A helical minibinder against a bacterial phosphohydrolase

Target phosphohydrolase sequence: MYGPRFAAALEFACTQHHGQRRKGSGSPYITHPLAVASLVGDYGGDEDQAIAALLHDVMEDCDVKRSEIADRFGAQVAEIVAACTDTTEVPKPPWRPRKEAYIEHLRTQSPHIKLVVGCDKLHNAMSILRDLGRASVGEVVWTRFSADRTAVLWYYRTVAEALAHQWDHELLDELRRSVNQLG

Starting binder sequence: MSDDKKEKEEKKALIKELESFLKVLEPKMEEYKKNGKDKDKERYGKIKSLYDILEELVKKKKAQ

Modelled complex:
Amino acid sequence: MYGPRFAAALEFACTQHHGQRRKGSGSPYITHPLAVASLVGDYGGDEDQAIAALLHDVMEDCDVKRSEIADRFGAQVAEIVAACTDTTEVPKPPWRPRKEAYIEHLRTQSPHIKLVVGCDKLHNAMSILRDLGRASVGEVVWTRFSADRTAVLWYYRTVAEALAHQWDHELLDELRRSVNQLG
Amino acid sequence: MSDDKKEKEEKKALIKELESFLKVLEPKMEEYKKNGKDKDKERYGKIKSLYDILEELVKKKKAQ
């Protein structure tokens, strides 16, 4: 699963996210897609899912088109990345309607797509939990979001529910556990 | 000059974070190898492949 195609996708993702930093830690953004791809492997994903995990933010953040992903990495990868993409509109629509539309669409996605989305949300939830537990950060973590704490908690709970629609997987147990600890 | 300095700083930051990620993988690899269960043997094979790809990328970035 982690082979030459994945290595090529990793180099592509590094190029696209060059200079981009993760909120909070300030680490090169690539650390997030890389962590998501690692989780995909841990939860039994395939090569296309691992590549899609590496690329899951390039449409949203880097102005990479779905057709370019399909040309480089295949139609299946492009489909997953498109399903992971909230919006490509600039400026972005208002936060709550945007998240509601994304969640509604996510509910009926295939398990193949849901695994990648679930790994992304698990990594984000674990990152928030880690920072909540750090004395130097704590509740300040919530200031990193454009929505308030209650709205963010609603979002994570509702995504977990949408992923669980007509799909059962050990990933969901971990995601629910992490989300319940957020608050 | 400013652009050249920024590129070197970005490469150094990337290398540092990739090396940090390798350190995160090492205890997981050791745990999967130690447990000996069929599921953990599969996980070891996958995580070792990921480790090797990241290690090669680090080598490439250091050589540039």
């Amino acid at each position: 699963m982690y082979g030459p195609r994945f290595a090529a996708a990793l180099e592509f993702a590094c190029t696209q996210h060059h200079g981009q930093r993760r909120k909070g830690s300030g680490s090169p953004y690539i650390t997030h897609p890389l962590a998501v791809a690692s989780l995909v492997g841990d939860y039994g994903g395939d090569e296309d899912q691992a590549i899609a995990a590496l690329l899951h933010d390039v449409m949203e953040d880097c102005d990479v088109k779905r057709s370019e992903i399909a040309d480089r990495f295949g139609a299946q990868v492009a489909e997953i990345v498109a399903a992971c993409t909230d919006t490509t509109e600039v400026p972005k629509p208002p936060w709550r309607p945007r998240k509601e539309a994304y969640i509604e669409h996510l509910r009926t996605q295939s398990p193949h797509i849901k695994l990648v989305v679930g790994c992304d949300k698990l990594h984000n939830a674990m990152s928030i939990l880690r920072d909540l537990g750090r004395a130097s950060v704590g509740e300040v973590v919530w200031t990193r979001f454009s929505a308030d704490r209650t709205a963010v908690l609603w979002y994570y709970r509702t995504v977990a529910e949408a992923l669980a629609h007509q799909w059962d997987h050990e990933l969901l147990d971990e995601l629910r556990r992490s989300v319940n600890q957020l608050g | 000059m400013s652009d050249d300095k920024k590129e070197k700083e970005e490469k150094k930051a990337l290398i540092k974070e990739l090396e940090s990620f390798l350190k995160v993988l090492e205890p997981k690899m050791e745990e999967y190898k130690k447990n000996g269960k069929d599921k953990d043997k599969e996980r070891y094979g996958k995580i070792k492949s990921l480790y090797d790809i990241l290690e090669e990328l680090v080598k490439k970035k250091k050589a540039q």

The site is a largely helical surface with a nonpolar middle and polar edges. The binder's first helix runs from the target's H18 and R21, across P28 and L34, to S38 and D42. Its second helix returns past the target's Y2, F6, A7, L10 and E11. All structures here, and all effects of sequence changes, are inferred from computation rather than measured. Each variant is made from the best design so far, the incumbent, and compared with it. Mutations always refer to the binder.

The first variant, Y32W, greatly reduces predicted binding. Tyrosine and tryptophan alike only graze the target's D42, but elsewhere the binder's L50 loses contact with the target's S38, and its L57 with the target's E11. The larger ring may disturb how the binder sits, although the local contacts do not explain so large an effect.

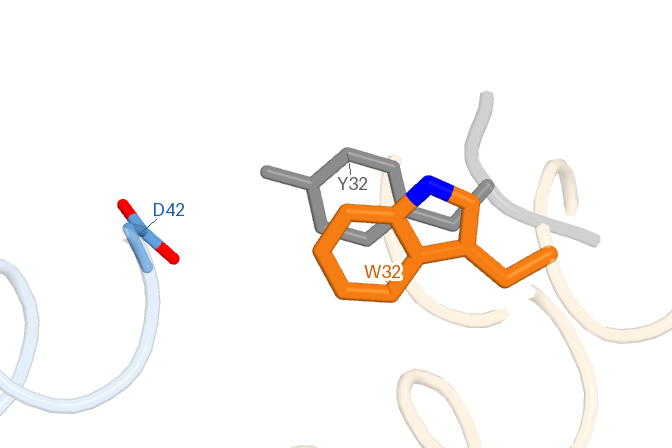
Y32W beside the target's D42, with the old side chain in gray, the new one in orange and target residues in blue. Throughout, dashed lines are the polar contacts of just the one model drawn; some don't hold up in repeat predictions, and the text doesn't count them.

With E7Y, E10M and L54W together, predicted binding falls sharply, and the variant has no reliable placement on the target. In the incumbent, E7 hydrogen-bonds to the target's H18, E10 forms a salt bridge with its R21, and L54 rests against its L34. Removing both carboxylates and enlarging the leucine could each contribute.

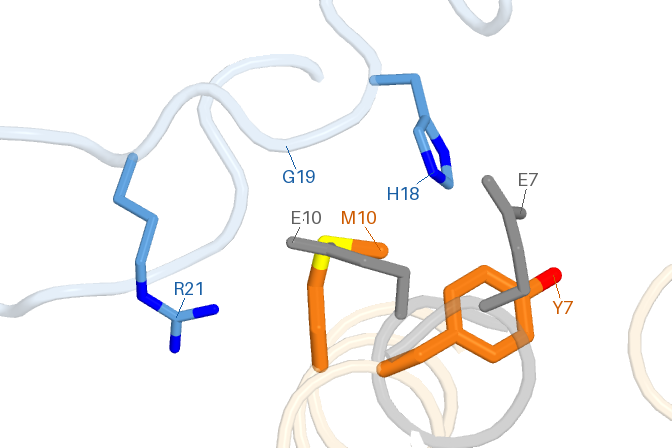
E7Y and E10M near the target's H18, G19 and R21.

Combining E10D, R43Q and L50R also leaves predicted binding much reduced, with no dependable pose. Aspartate keeps the charge of E10 but shortens its reach, and R43 had only brushed the target's D42. Arginine at 50 brings a charge to where leucine lay against the target's Y2, F6 and S38, a plausible but unproven cause.

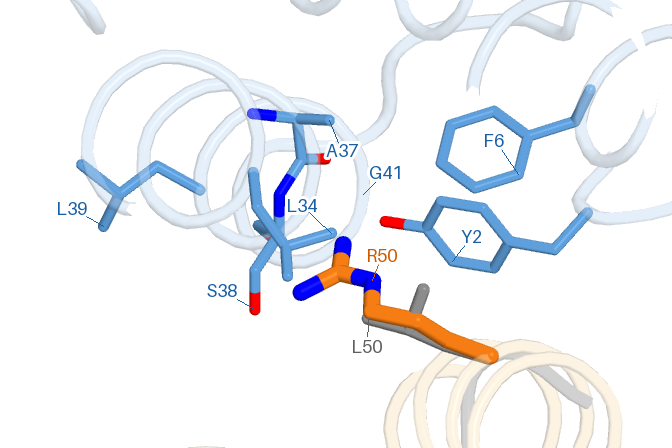
L50R, laid onto the earlier design's pose, among target residues including Y2, F6, L34 and S38.

L50T alone strongly reduces predicted binding. The leucine's contacts with the target's Y2, F6 and S38 give way to an unresolved pose. Threonine is shorter, more polar and less favorable in a helix, which suggests that this position needs a substantial hydrophobic side chain.

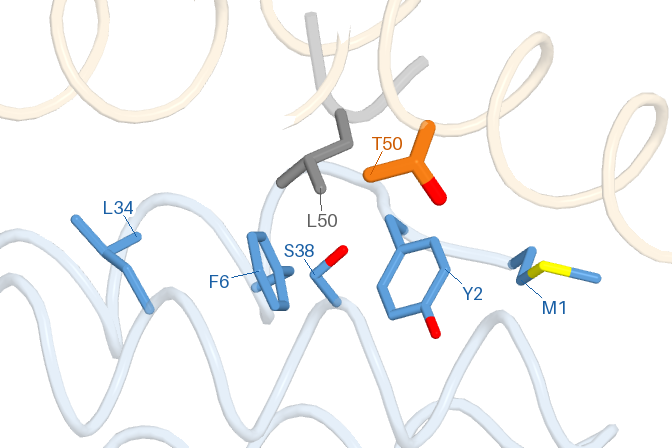
L50T with the target's M1, Y2, F6, L34 and S38.

Predicted binding drops steeply for E17D, L25D and S49D. Glutamate 17 spans the target's S27, P28 and T31, whereas aspartate reaches only P28. Position 25 stays marginal to the target's S38, and D49 gains packing with its M1 and Y2 and a hydrogen bond to the Y2 backbone. Despite other gains nearby, the binder's E7 and E10 lose their polar bonds to the target's H18 and R21, so new contacts at one end may come at the other's expense.

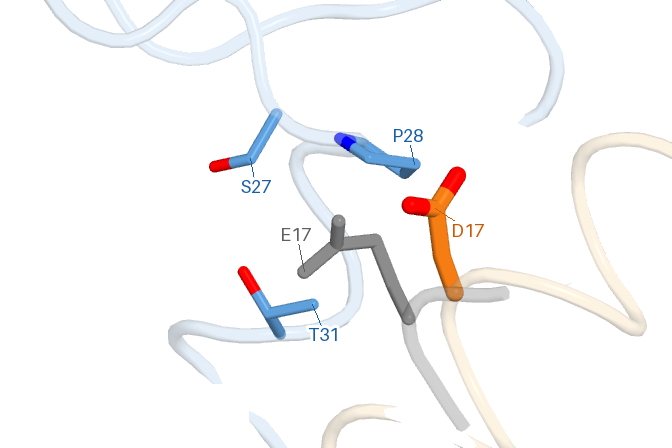
E17D against the target's S27, P28 and T31.

The set E10Y, E17D and L57N produces a large reduction in predicted binding. Y10 still touches the target's H18 but cannot form the salt bridge to R21, and D17 again retains only the target's P28. N57 trades packing on the target's L10 and E11 for a hydrogen bond to E11, while the polar links from the binder's E7 and K60 disappear. The damage cannot be assigned to any one mutation.

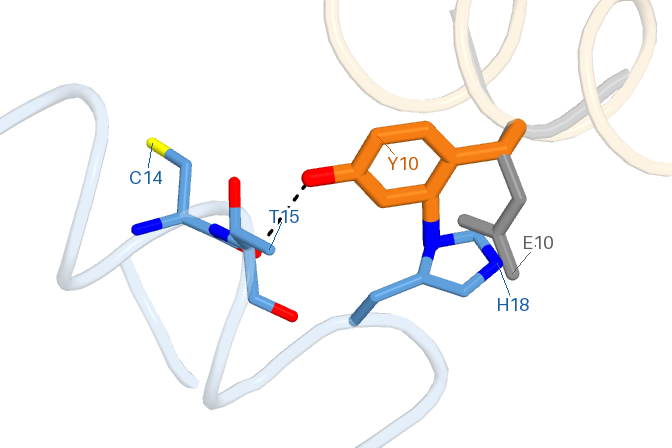
E10Y near the target's C14, T15 and H18, with the old binder laid onto the new pose.

L14M reduces predicted binding. Leucine touches the target's C14, and methionine extends to P28 and I30 as well. The wider contact does not account for the result, though ordering a more flexible side chain may carry a cost.

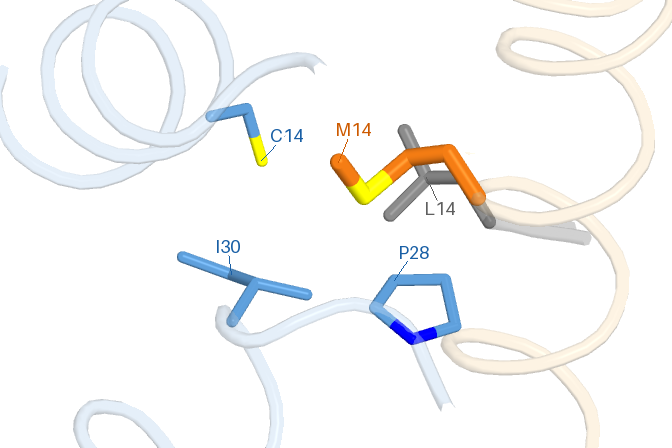
L14M beside the target's C14, P28 and I30.

When E10H, K28H and S49F are combined, predicted binding is greatly reduced and the binder's position becomes uncertain. The incumbent's E10 and K28 form salt bridges with the target's R21 and D42, and a mostly neutral histidine is a poor substitute for either. Phenylalanine also adds bulk where serine only skimmed the target's Y2.

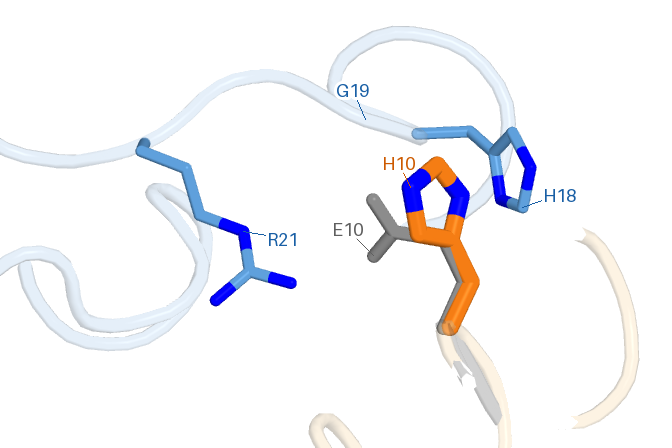
E10H, laid onto the earlier design's pose, near the target's H18, G19 and R21.

K46F, L50F and I53A together improve predicted binding. F46 keeps the lysine's contacts with the target's M1 and Y2 and adds G44. F50 gives up the target's Y2 but lies across F6, L34, A37 and S38, while the smaller A53 retains F6 and A7 and releases Y2 and G3. The binder's K28 and Y32 also gain hydrogen bonds to the target's S38 and D42, respectively. Aromatic rings may cover this nonpolar patch better, with alanine leaving them room, but no mutation is tested alone. This variant becomes the incumbent.

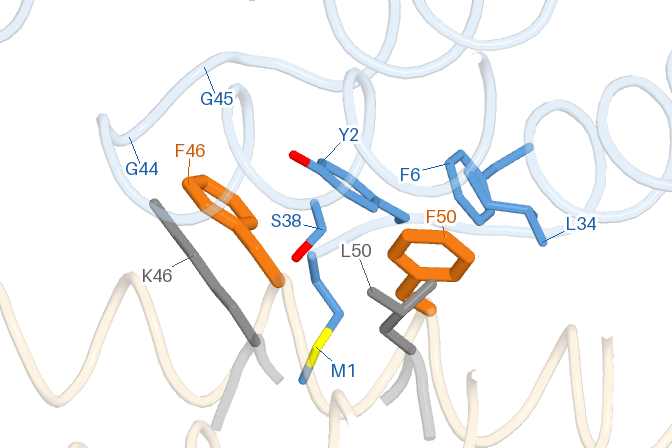
K46F and L50F among target residues including M1, Y2, F6, L34, S38 and G44.

For L14A, F21L and K60P, predicted binding is far lower, and no convincing pose emerges. L14 and K60 touch the target only lightly in this incumbent, but F21 covers its L34, A35 and S38. Leucine offers less surface there, alanine may loosen the binder's own packing, and proline can break the end of the second helix.

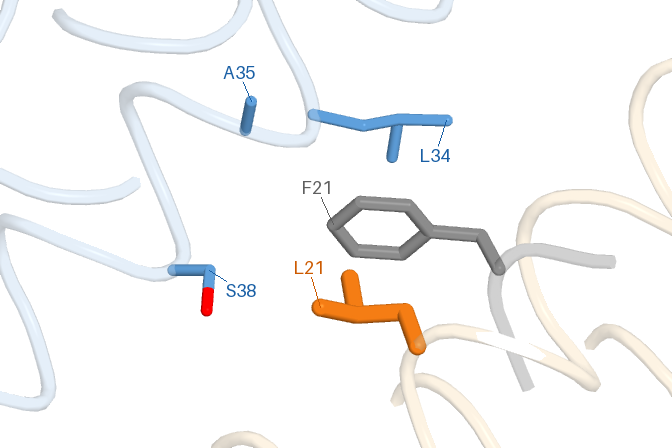
F21L over the target's L34, A35 and S38.

The single mutation I47H improves predicted binding. Isoleucine merely rests on the target's G41. Histidine keeps that contact, packs against S38 and D42, and hydrogen-bonds to both side chains and to the S38 backbone. The neighboring binder residue F46 shifts from the target's M1 and G44 toward A37, G41 and A50. The gain probably comes from giving the target's oxygen atoms polar partners that isoleucine cannot supply. H47 is carried forward in the new incumbent.

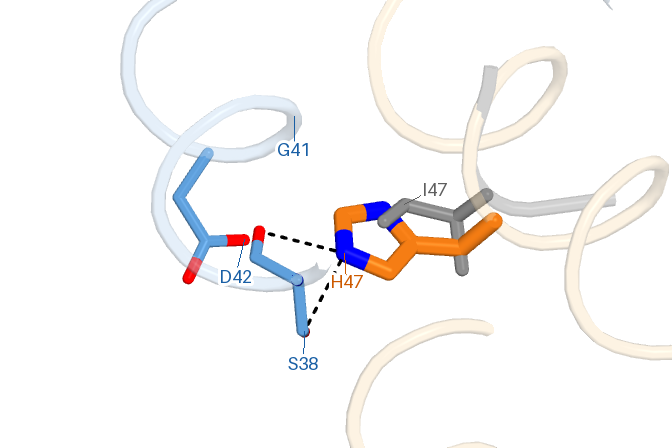
I47H with the target's S38, G41 and D42.

S49A, F50Y and L54M leave predicted binding essentially unchanged. Alanine, like serine, touches the target's Y2. Y50 preserves the phenylalanine's packing and adds a hydrogen bond to the backbone of the target's L34, and M54 reaches that residue as well as L10. However, the binder's H47 loses its bond to the target's D42. Gains and losses may cancel, and the incumbent stays.

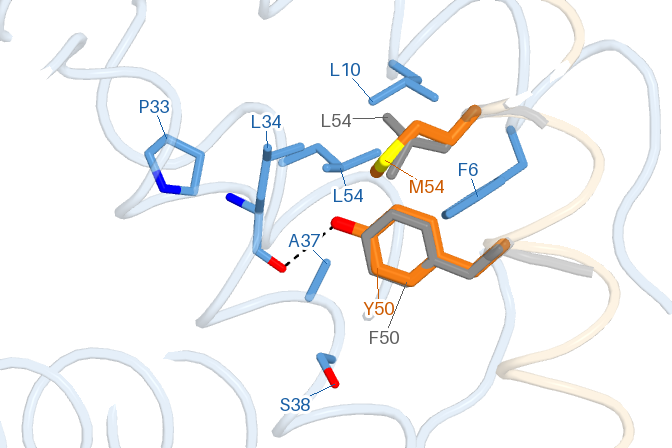
F50Y and L54M among target residues including F6, L10, L34, A37 and S38.

A variant carrying E7L, F21L and L54F shows severely reduced predicted binding and cannot be placed with confidence. Leucine cannot make E7's hydrogen bond to the target's H18, the ring of F21 is removed from its L34 and A35, and a bulkier residue replaces the leucine on its L10. Both variants containing F21L fare badly, which casts suspicion on that mutation without isolating it.

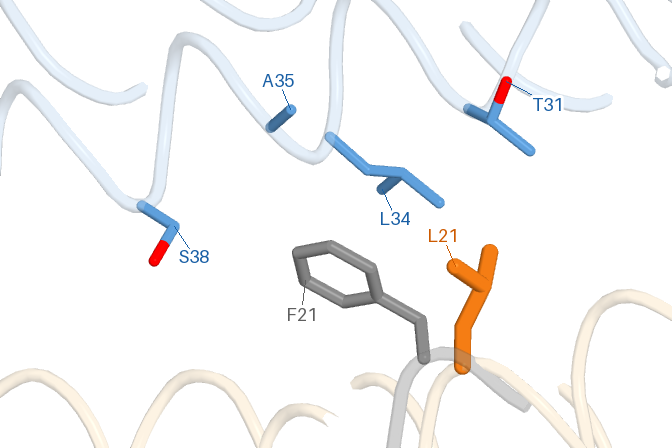
F21L near the target's T31, L34, A35 and S38.

K28G, F46D and L57Q reduce predicted binding heavily, leaving the pose undefined. Glycine removes the lysine's bonds to the target's S38 and D42 and tends to destabilize helices. Aspartate puts a charge where F46 lay against the target's Y2, A37, G41 and A50, and glutamine makes the contact with its L10 more polar. Any of these could be costly.

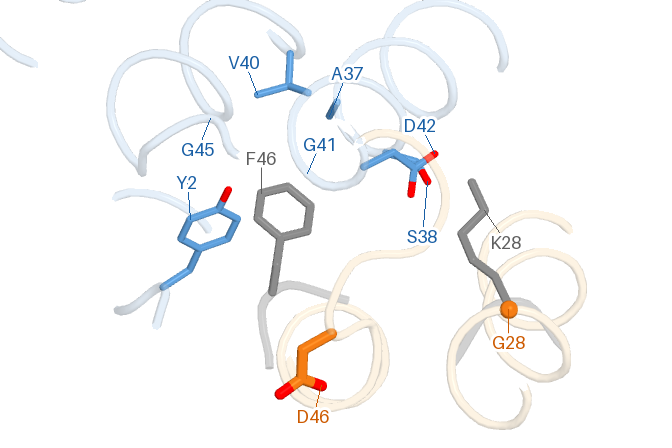
K28G and F46D, laid onto the earlier design's pose, near target residues including Y2, A37, S38, G41 and D42.

With H47K, predicted binding is about the same. Lysine keeps the hydrogen bonds to the side chain and backbone of the target's S38 and forms a salt bridge with D42. Meanwhile the binder's K28 loses its own bonds to those residues, as though the lysines compete for partners. Position 47 appears to need a hydrogen-bond donor more than a particular ring. The incumbent keeps its histidine.

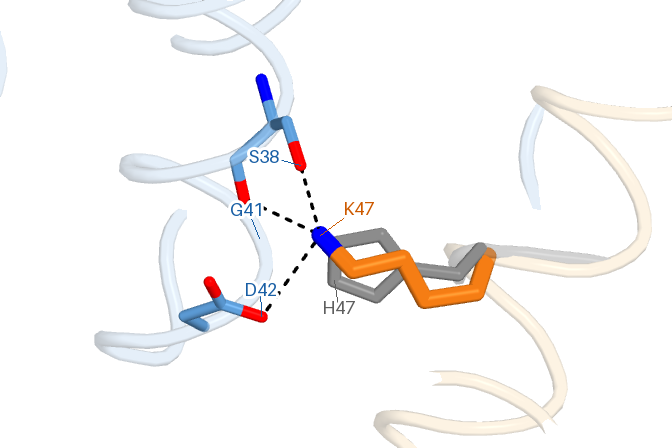
H47K with the target's S38, G41 and D42.

Predicted binding holds roughly steady under E7D, Y32F and F46M. D7 gives up the hydrogen bond to the target's H18, and F32 the one to its D42. M46 keeps only the target's Y2 from the phenylalanine's contacts, while the binder's F50 gains contact with Y2 and its H47 loses a bond to the target's S38. These interactions seem dispensable in this setting, but the mutations bring no advantage and are not kept.

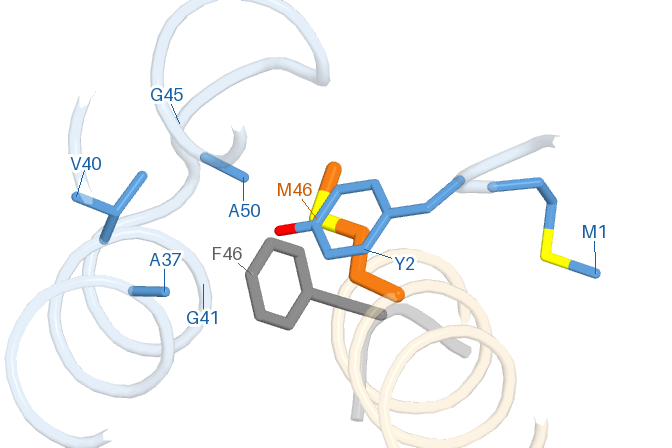
F46M among target residues including Y2, A37, G41 and A50.

K60V makes no appreciable difference to predicted binding. The lysine's salt bridge with the target's E11 disappears, and valine finds no stable contact in its place. An ion pair at the rim, probably exposed to water, seems to contribute little. The incumbent is retained.

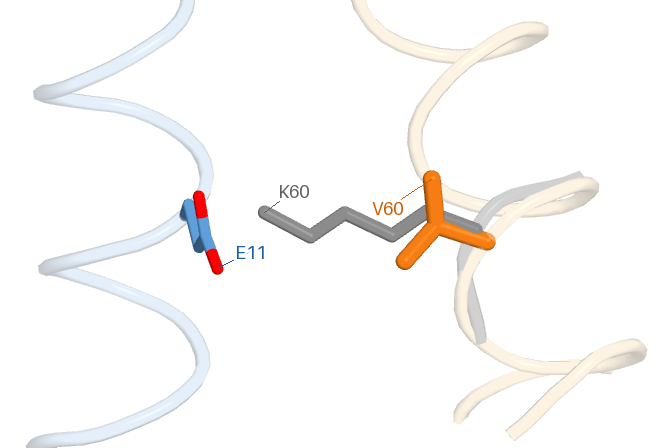
K60V beside the target's E11.

A53R leaves predicted binding much as it was. Arginine keeps alanine's contacts with the target's F6 and A7 and adds G3. The binder's L18 gains contact with the target's C14, while its L54 loses the target's L10. Position 53 therefore seems not to require a small residue, perhaps because a long chain can turn toward solvent. Alanine remains.

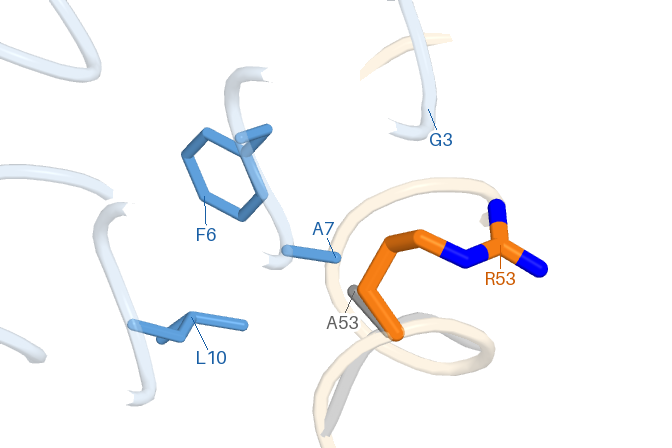
A53R with the target's G3, F6, A7 and L10.

The best design overall carries K46F, I47H, L50F and I53A. Its interface is modelled with confidence, and its predicted binding is improved over the start.

Final binder sequence: MSDDKKEKEEKKALIKELESFLKVLEPKMEEYKKNGKDKDKERYGFHKSFYDALEELVKKKKAQ

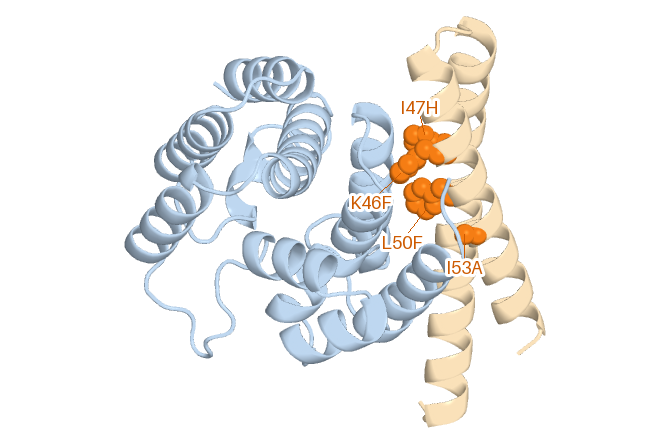
The final complex, with the target in pale blue, the binder in pale orange and side chains that differ from the start as orange spheres.

Against this target, the predictions favor a hydrophobic center bordered by hydrogen-bond donors. Binder position 50 suits a large nonpolar or aromatic side chain over the target's F6, L34, A37 and S38. Position 47 suits histidine or lysine facing the target's S38 and D42, with the binder's K28 alongside. Phenylalanine or methionine serves at 46. The binder's F21 over the target's L34 and A35, E10 against R21, E17 on P28 and T31, and L57 on L10 are worth keeping, although they were changed only in combination with other mutations. Positions 53 and 60 appear more permissive.

The predictions disfavor threonine at 50, tryptophan at 32 and methionine at 14, each tested alone in the starting design. Less certainly, they disfavor arginine at 50, aspartate at 46 and helix-breaking residues at 28 or 60. Additional contacts do not by themselves improve predicted binding; the gains accompany side chains whose chemistry matches the surface they cover.